Student: The target is a nitrogen assimilation regulatory protein from Prosthecochloris: MSGEIILLADQDPIYQRVVYDQLNNAGYGVLTAENAEDALRQAKQFSKSIDLLLTGIVSPTKNGLHLSHEIRRLRDGIMVLYMAEYFIDILADPDLDSMPVNFLRKPFTFFELSQKIEAAMQKQQW

The starting design is an 85-residue minibinder: SPDEAELVELVNEALEKLLEVIQNSDDEETNRISFNLAKRIAKAFKAGDYEDLEEALRELEEVLNGKHPEIERLIRRAIRVIRRI

Co-folded model of the target and the binder:
Amino acid sequence: MSGEIILLADQDPIYQRVVYDQLNNAGYGVLTAENAEDALRQAKQFSKSIDLLLTGIVSPTKNGLHLSHEIRRLRDGIMVLYMAEYFIDILADPDLDSMPVNFLRKPFTFFELSQKIEAAMQKQQW
Amino acid sequence: SPDEAELVELVNEALEKLLEVIQNSDDEETNRISFNLAKRIAKAFKAGDYEDLEEALRELEEVLNGKHPEIERLIRRAIRVIRRI
């Protein structure tokens, strides 16, 4: 139904599959990335728009840059939703310089995921 | 450690509630100050800099100025836990 494309980036393959299935069943197009390099490659190469980065990757790359910062450079206007056990891990990101910050705390239900995605896509900025 | 586990939960809950407040407020100056303090708190916690963590938490409490008692209670509890560590 939605038609939107989500780039799902998470290093845990079991967790990624669970989230992928939920997103796919909700009607989203889903690109999956297992690490920051793969996510960046897909963001560069994918020929259509990507509406949301849904990421559990919160650590800097080898170059000290964070995935969300680099993805926004490649895809201006992409919305970012973080999946993390602790907001502390996201807020400590030196590249986090703007509001709003869209968070989904692990563990979450499908309902919580759906609500956060809809909110993030409707509020393209804060 | 039970104290460290308690601290991370208190700080995380305080920050989660603070971000909700910021998102629902149109006071841009207070929002900016609060967000910068939230980042300082997270950075200090990750660095294990408990002196700066306590200071940043106290500054946040002053910024909130009695307007958010639930957050301020979490802050005070977090400071008490820091002093035990």

Where do they meet?

Tutor: Binder helix 1 runs along target Y86, F87, I88, L91 and M99, near R105. Helix 2 faces target I88, D89, L91, A92 and the loop around L96. Every structure and effect on binding here comes from prediction, so these are informed guesses rather than measurements.

Student: Each mutant is compared with the parent, the best design so far. Binder V8 rests on target Y86, and binder K39 hydrogen-bonds to the target's L96 backbone. Do V8Q and K39M together help or harm?

Tutor: Neither, really, by the prediction, so the parent stays. Q8 still rests on Y86, and M39 trades the hydrogen bond for packing against L96. That bond seems dispensable.

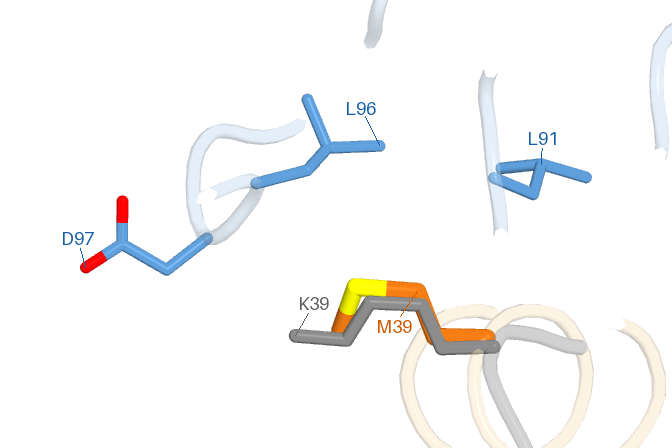
Binder edit K39M near target L91, L96 and D97, with the old side chain gray, the new one orange and target residues blue. Only one of the repeated predictions is pictured each time, with dashes for its possible hydrogen bonds; the discussion ignores those that don't recur across predictions.

Student: How would you characterise V8L alone, at that contact with target Y86?

Tutor: Neutral: predicted binding is unaltered, and we keep the parent. Leucine lies against the same ring, and its extra carbon apparently adds little.

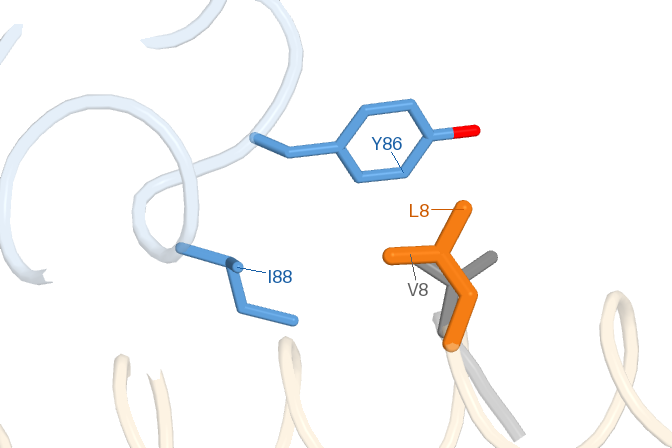
Binder edit V8L beside target Y86 and I88.

Student: Binder E16 packs against target F87, while binder Q23 grazes target K123. Is E16L with Q23Y likely to gain or lose affinity?

Tutor: Likely neither; predicted affinity holds, and the parent stands. L16 touches target F87 and R105. Y23 reaches target N102, A119 and K123 and hydrogen-bonds to the A119 and A120 backbone. But binder V8, I22 and K39 lose contacts, perhaps cancelling the gains.

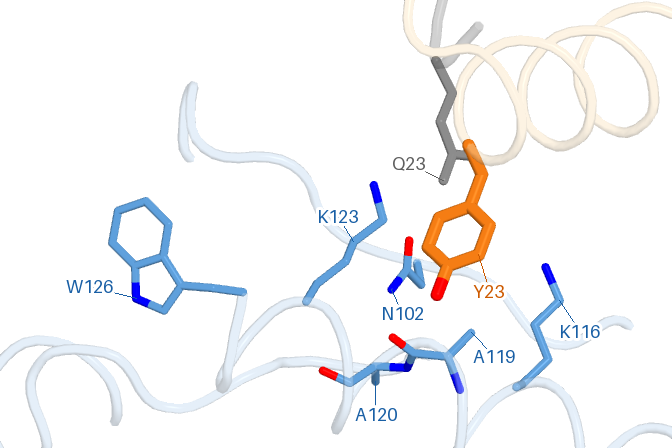
Binder edit Q23Y among target N102, A119, A120 and K123.

Student: Binder A42 sits against target I88, L91 and A92. If we make A42L, do we lose affinity?

Tutor: Yes, predicted affinity falls sharply, and the edit is dropped. No reliable bound arrangement emerges. Leucine probably cannot fit where a methyl group already meets the target.

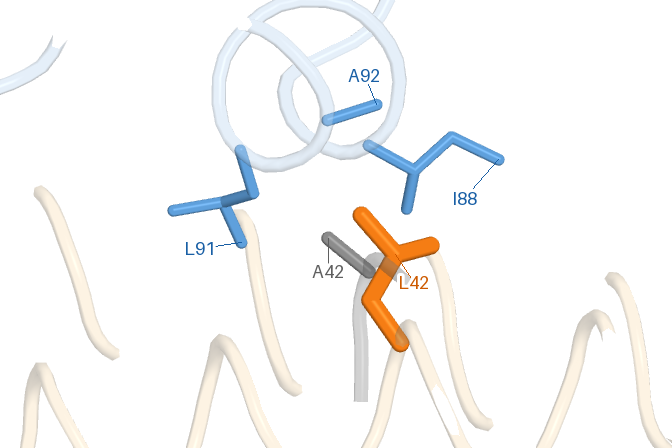
Binder edit A42L with target I88, L91 and A92.

Student: Binder K43 only brushes target A92. Would the K43S mutant bind better or worse?

Tutor: It is predicted to be about the same, so the parent remains. Serine also just brushes A92, suggesting that the lysine contributes little at this edge.

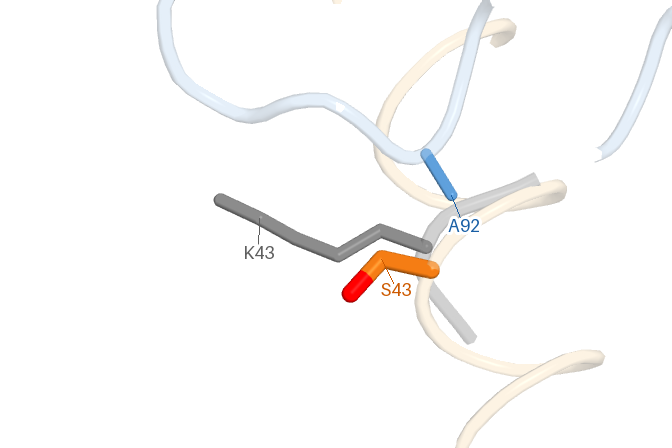
Binder edit K43S near target A92.

Student: Can A42V, replacing the alanine against target I88, L91 and A92, out-bind the parent?

Tutor: No, it falls short in the prediction, though less severely than leucine. Valine keeps those contacts, but its branches probably crowd them, and it is also less suited to a helix. Alanine stays.

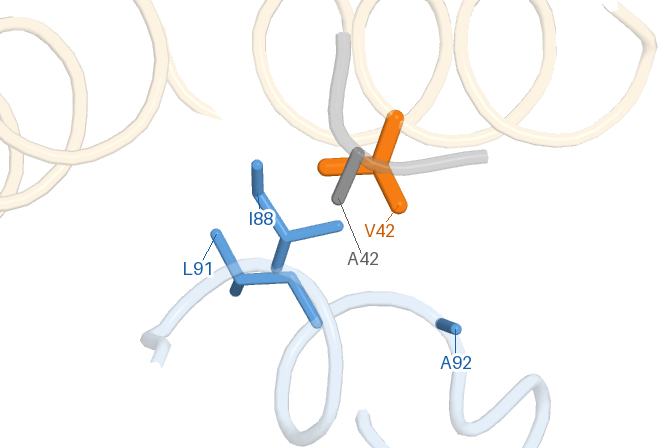
Binder edit A42V against target I88, L91 and A92.

Student: Binder L15 touches target L91. Binder K46 touches target I88 and forms a salt bridge with target D89. Does L15M with K46D help or harm?

Tutor: It harms predicted binding and is set aside. M15 spreads across target F87, I88 and L91, but D46 has no lasting contact, and binder V11, L19 and I22 lose some packing. Placing an acid near D89 is a plausible cause, though the edits cannot be separated.

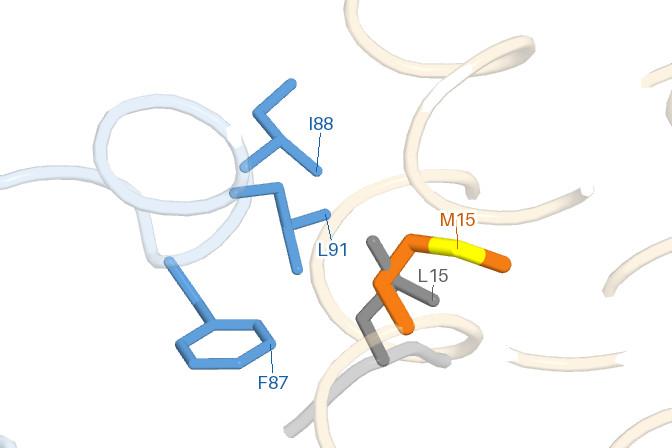
Binder edit L15M beside target F87, I88 and L91.

Student: What is the effect of A42G with K46L, changing the methyl against target I88, L91 and A92 and the lysine paired with D89?

Tutor: Unfavourable: modelled binding suffers, so neither is kept. G42 hardly reaches I88, and L46 only skims I88, D89 and A92. Lost packing, the missing salt bridge and glycine's tendency to loosen helices could all contribute.

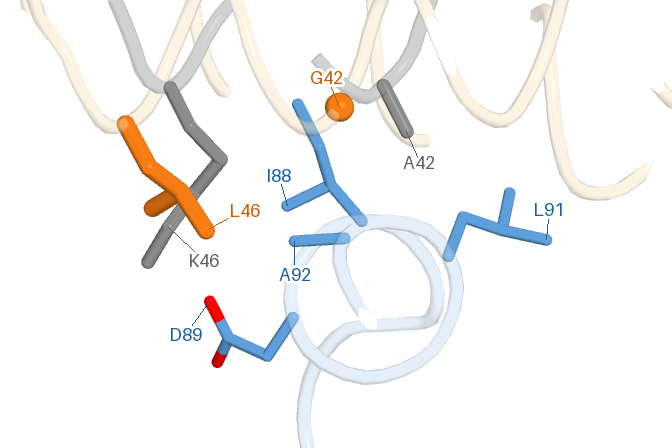
Binder edits K46L and A42G with target I88, D89, L91 and A92.

Student: Binder N12 lies against target Y86 and hydrogen-bonds to the F87 backbone, while binder K43 brushes target A92. Should N12A with K43R gain or lose affinity?

Tutor: It is expected to lose affinity, and the parent stays. R43 now packs against A92, but A12 merely grazes target Y86 and R105. Since position 43 tolerates serine, I suspect the lost hydrogen bond, without being able to clear arginine.

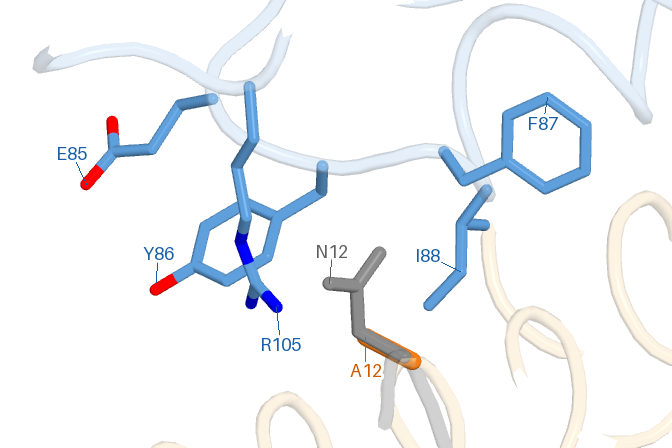
Binder edit N12A near target Y86, F87 and R105.

Student: Binder V8 touches target Y86, and binder I22 touches target M99. If we combine V8L and I22M, do we lose affinity?

Tutor: No, we are predicted to gain it, and this mutant becomes the parent. Both residues keep their partners. Binder L15 adds target F87 and I88, and binder E16 adds target F103, although some other packing disappears. V8L alone is neutral, which points to I22M or the combination. Flexible methionine may let the helix settle more comfortably.

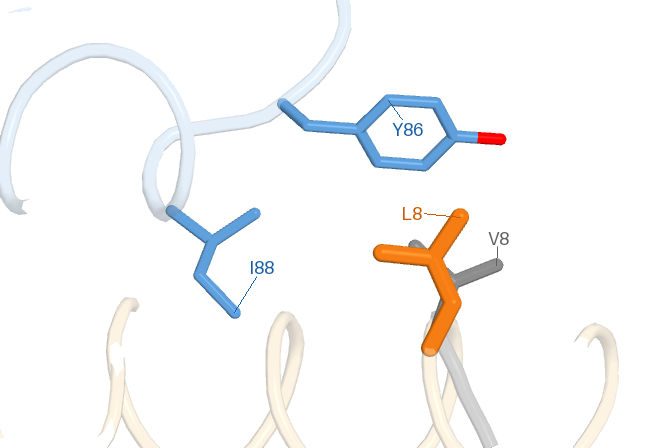
Binder edit V8L next to target Y86 and I88.

Student: In this parent, binder L19 packs against target F87 and M99. Would L19N bind better or worse?

Tutor: Better; predicted binding improves, and N19 is carried forward. It keeps both contacts, adds target P100 and hydrogen-bonds to the V101 backbone, a bond that binder Q23 gives up. Binder L18, M22 and Q23 also gain packing on that loop. An amide likely suits this spot because it can satisfy exposed backbone, as leucine cannot.

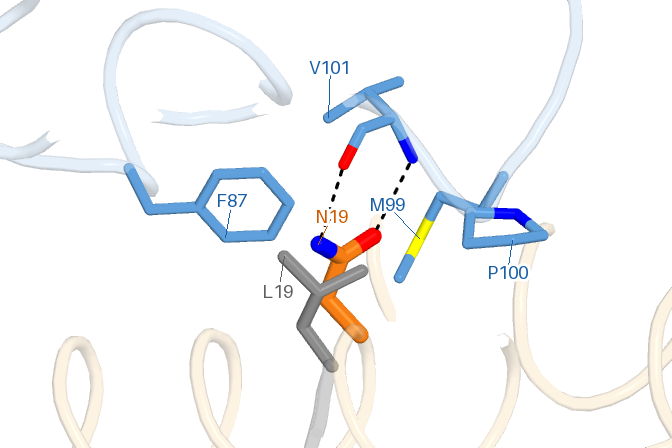
Binder edit L19N with target F87, M99, P100 and V101.

Student: Binder L8 rests on target Y86, and N19 has those contacts with target F87 and the loop. Can L8N with N19D out-bind the parent?

Tutor: No, it is predicted to fall far short and is discarded. Both new residues keep the old contacts, so those explain little, though binder E9 loses a hydrogen bond to Y86 and helix 2 loses some packing. Burying aspartate's charge could be costly, but N8 may share the blame.

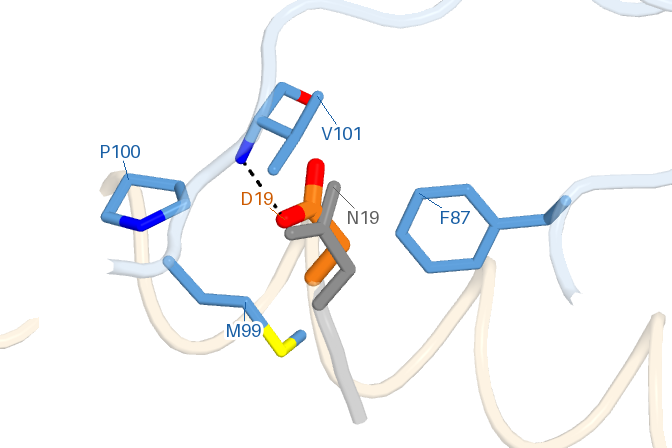
Binder edit N19D with target F87, M99, P100 and V101.

Student: Binder K39 now touches target P94 and hydrogen-bonds to the P94 and L96 backbone. Does K39R help or harm?

Tutor: Neither, in the model, so lysine stays. Arginine keeps those contacts and adds packing and a backbone hydrogen bond at target L91. Methionine is also tolerated here, so this position seems fairly indifferent.

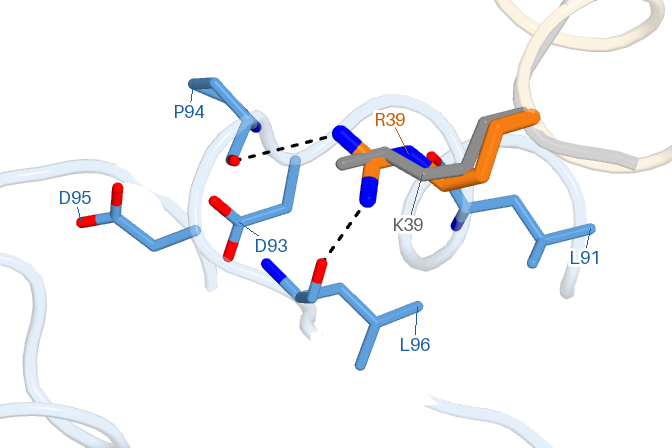
Binder edit K39R near target L91, P94 and L96.

Student: Binder V11 grazes target I88. Binder K46 packs against target D89 and A92 and retains its salt bridge. How would you characterise V11Y with K46I?

Tutor: Unfavourable for predicted binding, leaving the parent in place. Y11 packs against I88, but binder L15 loses that contact, and I46 scarcely touches A92. Each mutant replacing K46 has fared worse, which suggests the salt bridge matters, although each carries another edit.

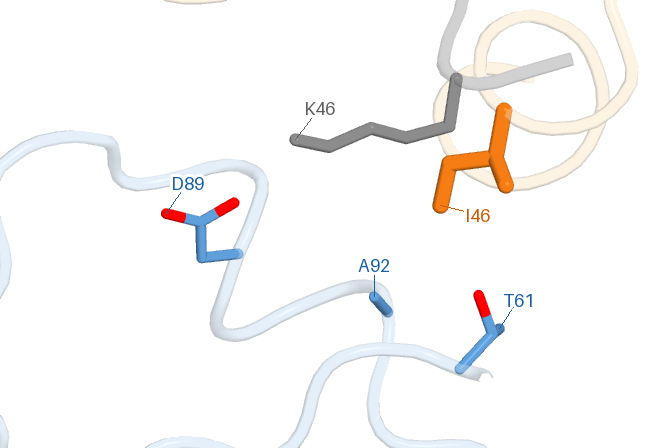
Binder edit K46I near target D89 and A92.

Student: Binder E16 touches target F87 and F103 and forms a salt bridge with R105. Binder F35 lies along target L96 to M99. Is E16I with F35N likely to gain or lose affinity?

Tutor: Likely to gain, by the prediction, making this the new parent. I16 gives up the salt bridge but keeps both aromatic contacts. N35 packs against target S98 and M99, hydrogen-bonding to S98 and the M99 backbone, while binder Q23 regains its bond to target V101. Plausibly isoleucine suits the rings and asparagine the polar loop, but neither can take sole credit.

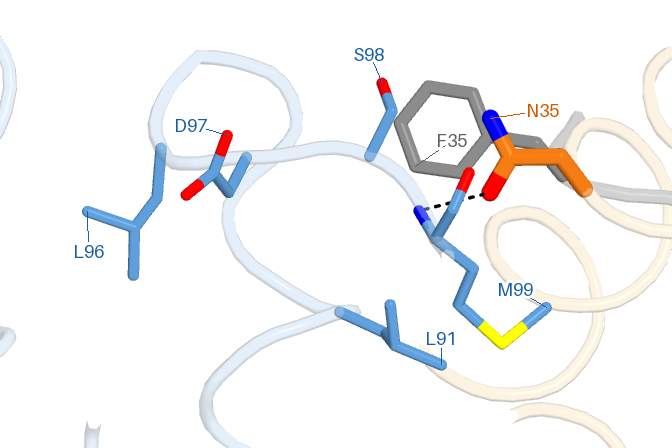
Binder edit F35N along target L96, D97, S98 and M99.

Student: Binder E9 forms a salt bridge with target R105, and binder L15 packs against target F87, I88 and L91. If we make E9R and L15H, do we lose affinity?

Tutor: Yes, predicted affinity falls, so both are rejected. R9 makes no stable contact, although binder E13 picks up R105. H15 keeps F87 and I88 but loses L91. Charge repulsion, a polar ring in a greasy patch, or both may be responsible.

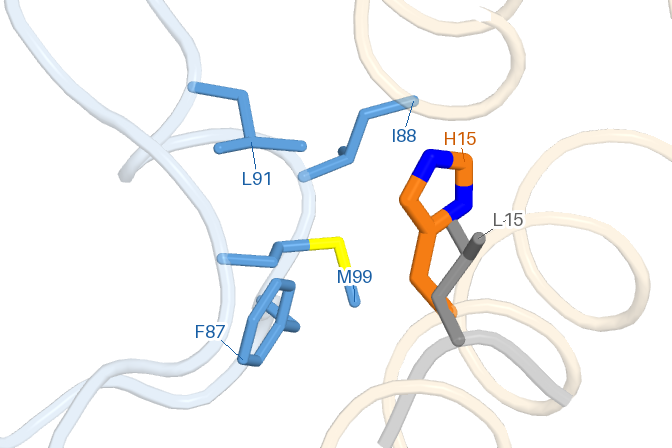
Binder edit L15H among target F87, I88, L91 and M99.

Student: Which design comes out best overall?

Tutor: The one carrying V8L, E16I, L19N, I22M and F35N. It is predicted to bind far better than the start, with a confidently modelled interface.

Its sequence is: SPDEAELLELVNEALIKLNEVMQNSDDEETNRISNNLAKRIAKAFKAGDYEDLEEALRELEEVLNGKHPEIERLIRRAIRVIRRI

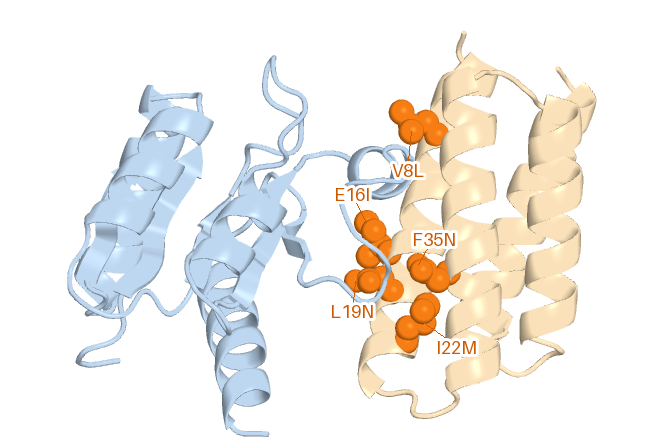
The final complex, with the target pale blue, the binder pale orange and side chains that differ from the start as orange spheres.

Student: So what does this target want from a binder?

Tutor: The predictions favor a nonpolar core with well-placed amides around it. Binder L8, L15, I16 and F45 cover target Y86, F87, I88, L91 and F103, with A42 supplying a small methyl against I88, L91 and A92. Binder L18 and M22 pack against target M99. Among the amides, binder N12 bonds to the target backbone at F87 and I88, N19 and Q23 to that of V101, and N35 to S98 and M99. The predictions also favor keeping binder E9 opposite target R105 and binder K46 opposite target D89. Binder positions 39 and 43 appear more forgiving.

The clearest thing to avoid is anything larger than alanine at binder position 42. On weaker evidence, from paired edits, avoid glycine there, aspartate at 19, replacing L15, and removing N12 or either of those salt bridges. Extra contacts alone do not promise better predicted binding.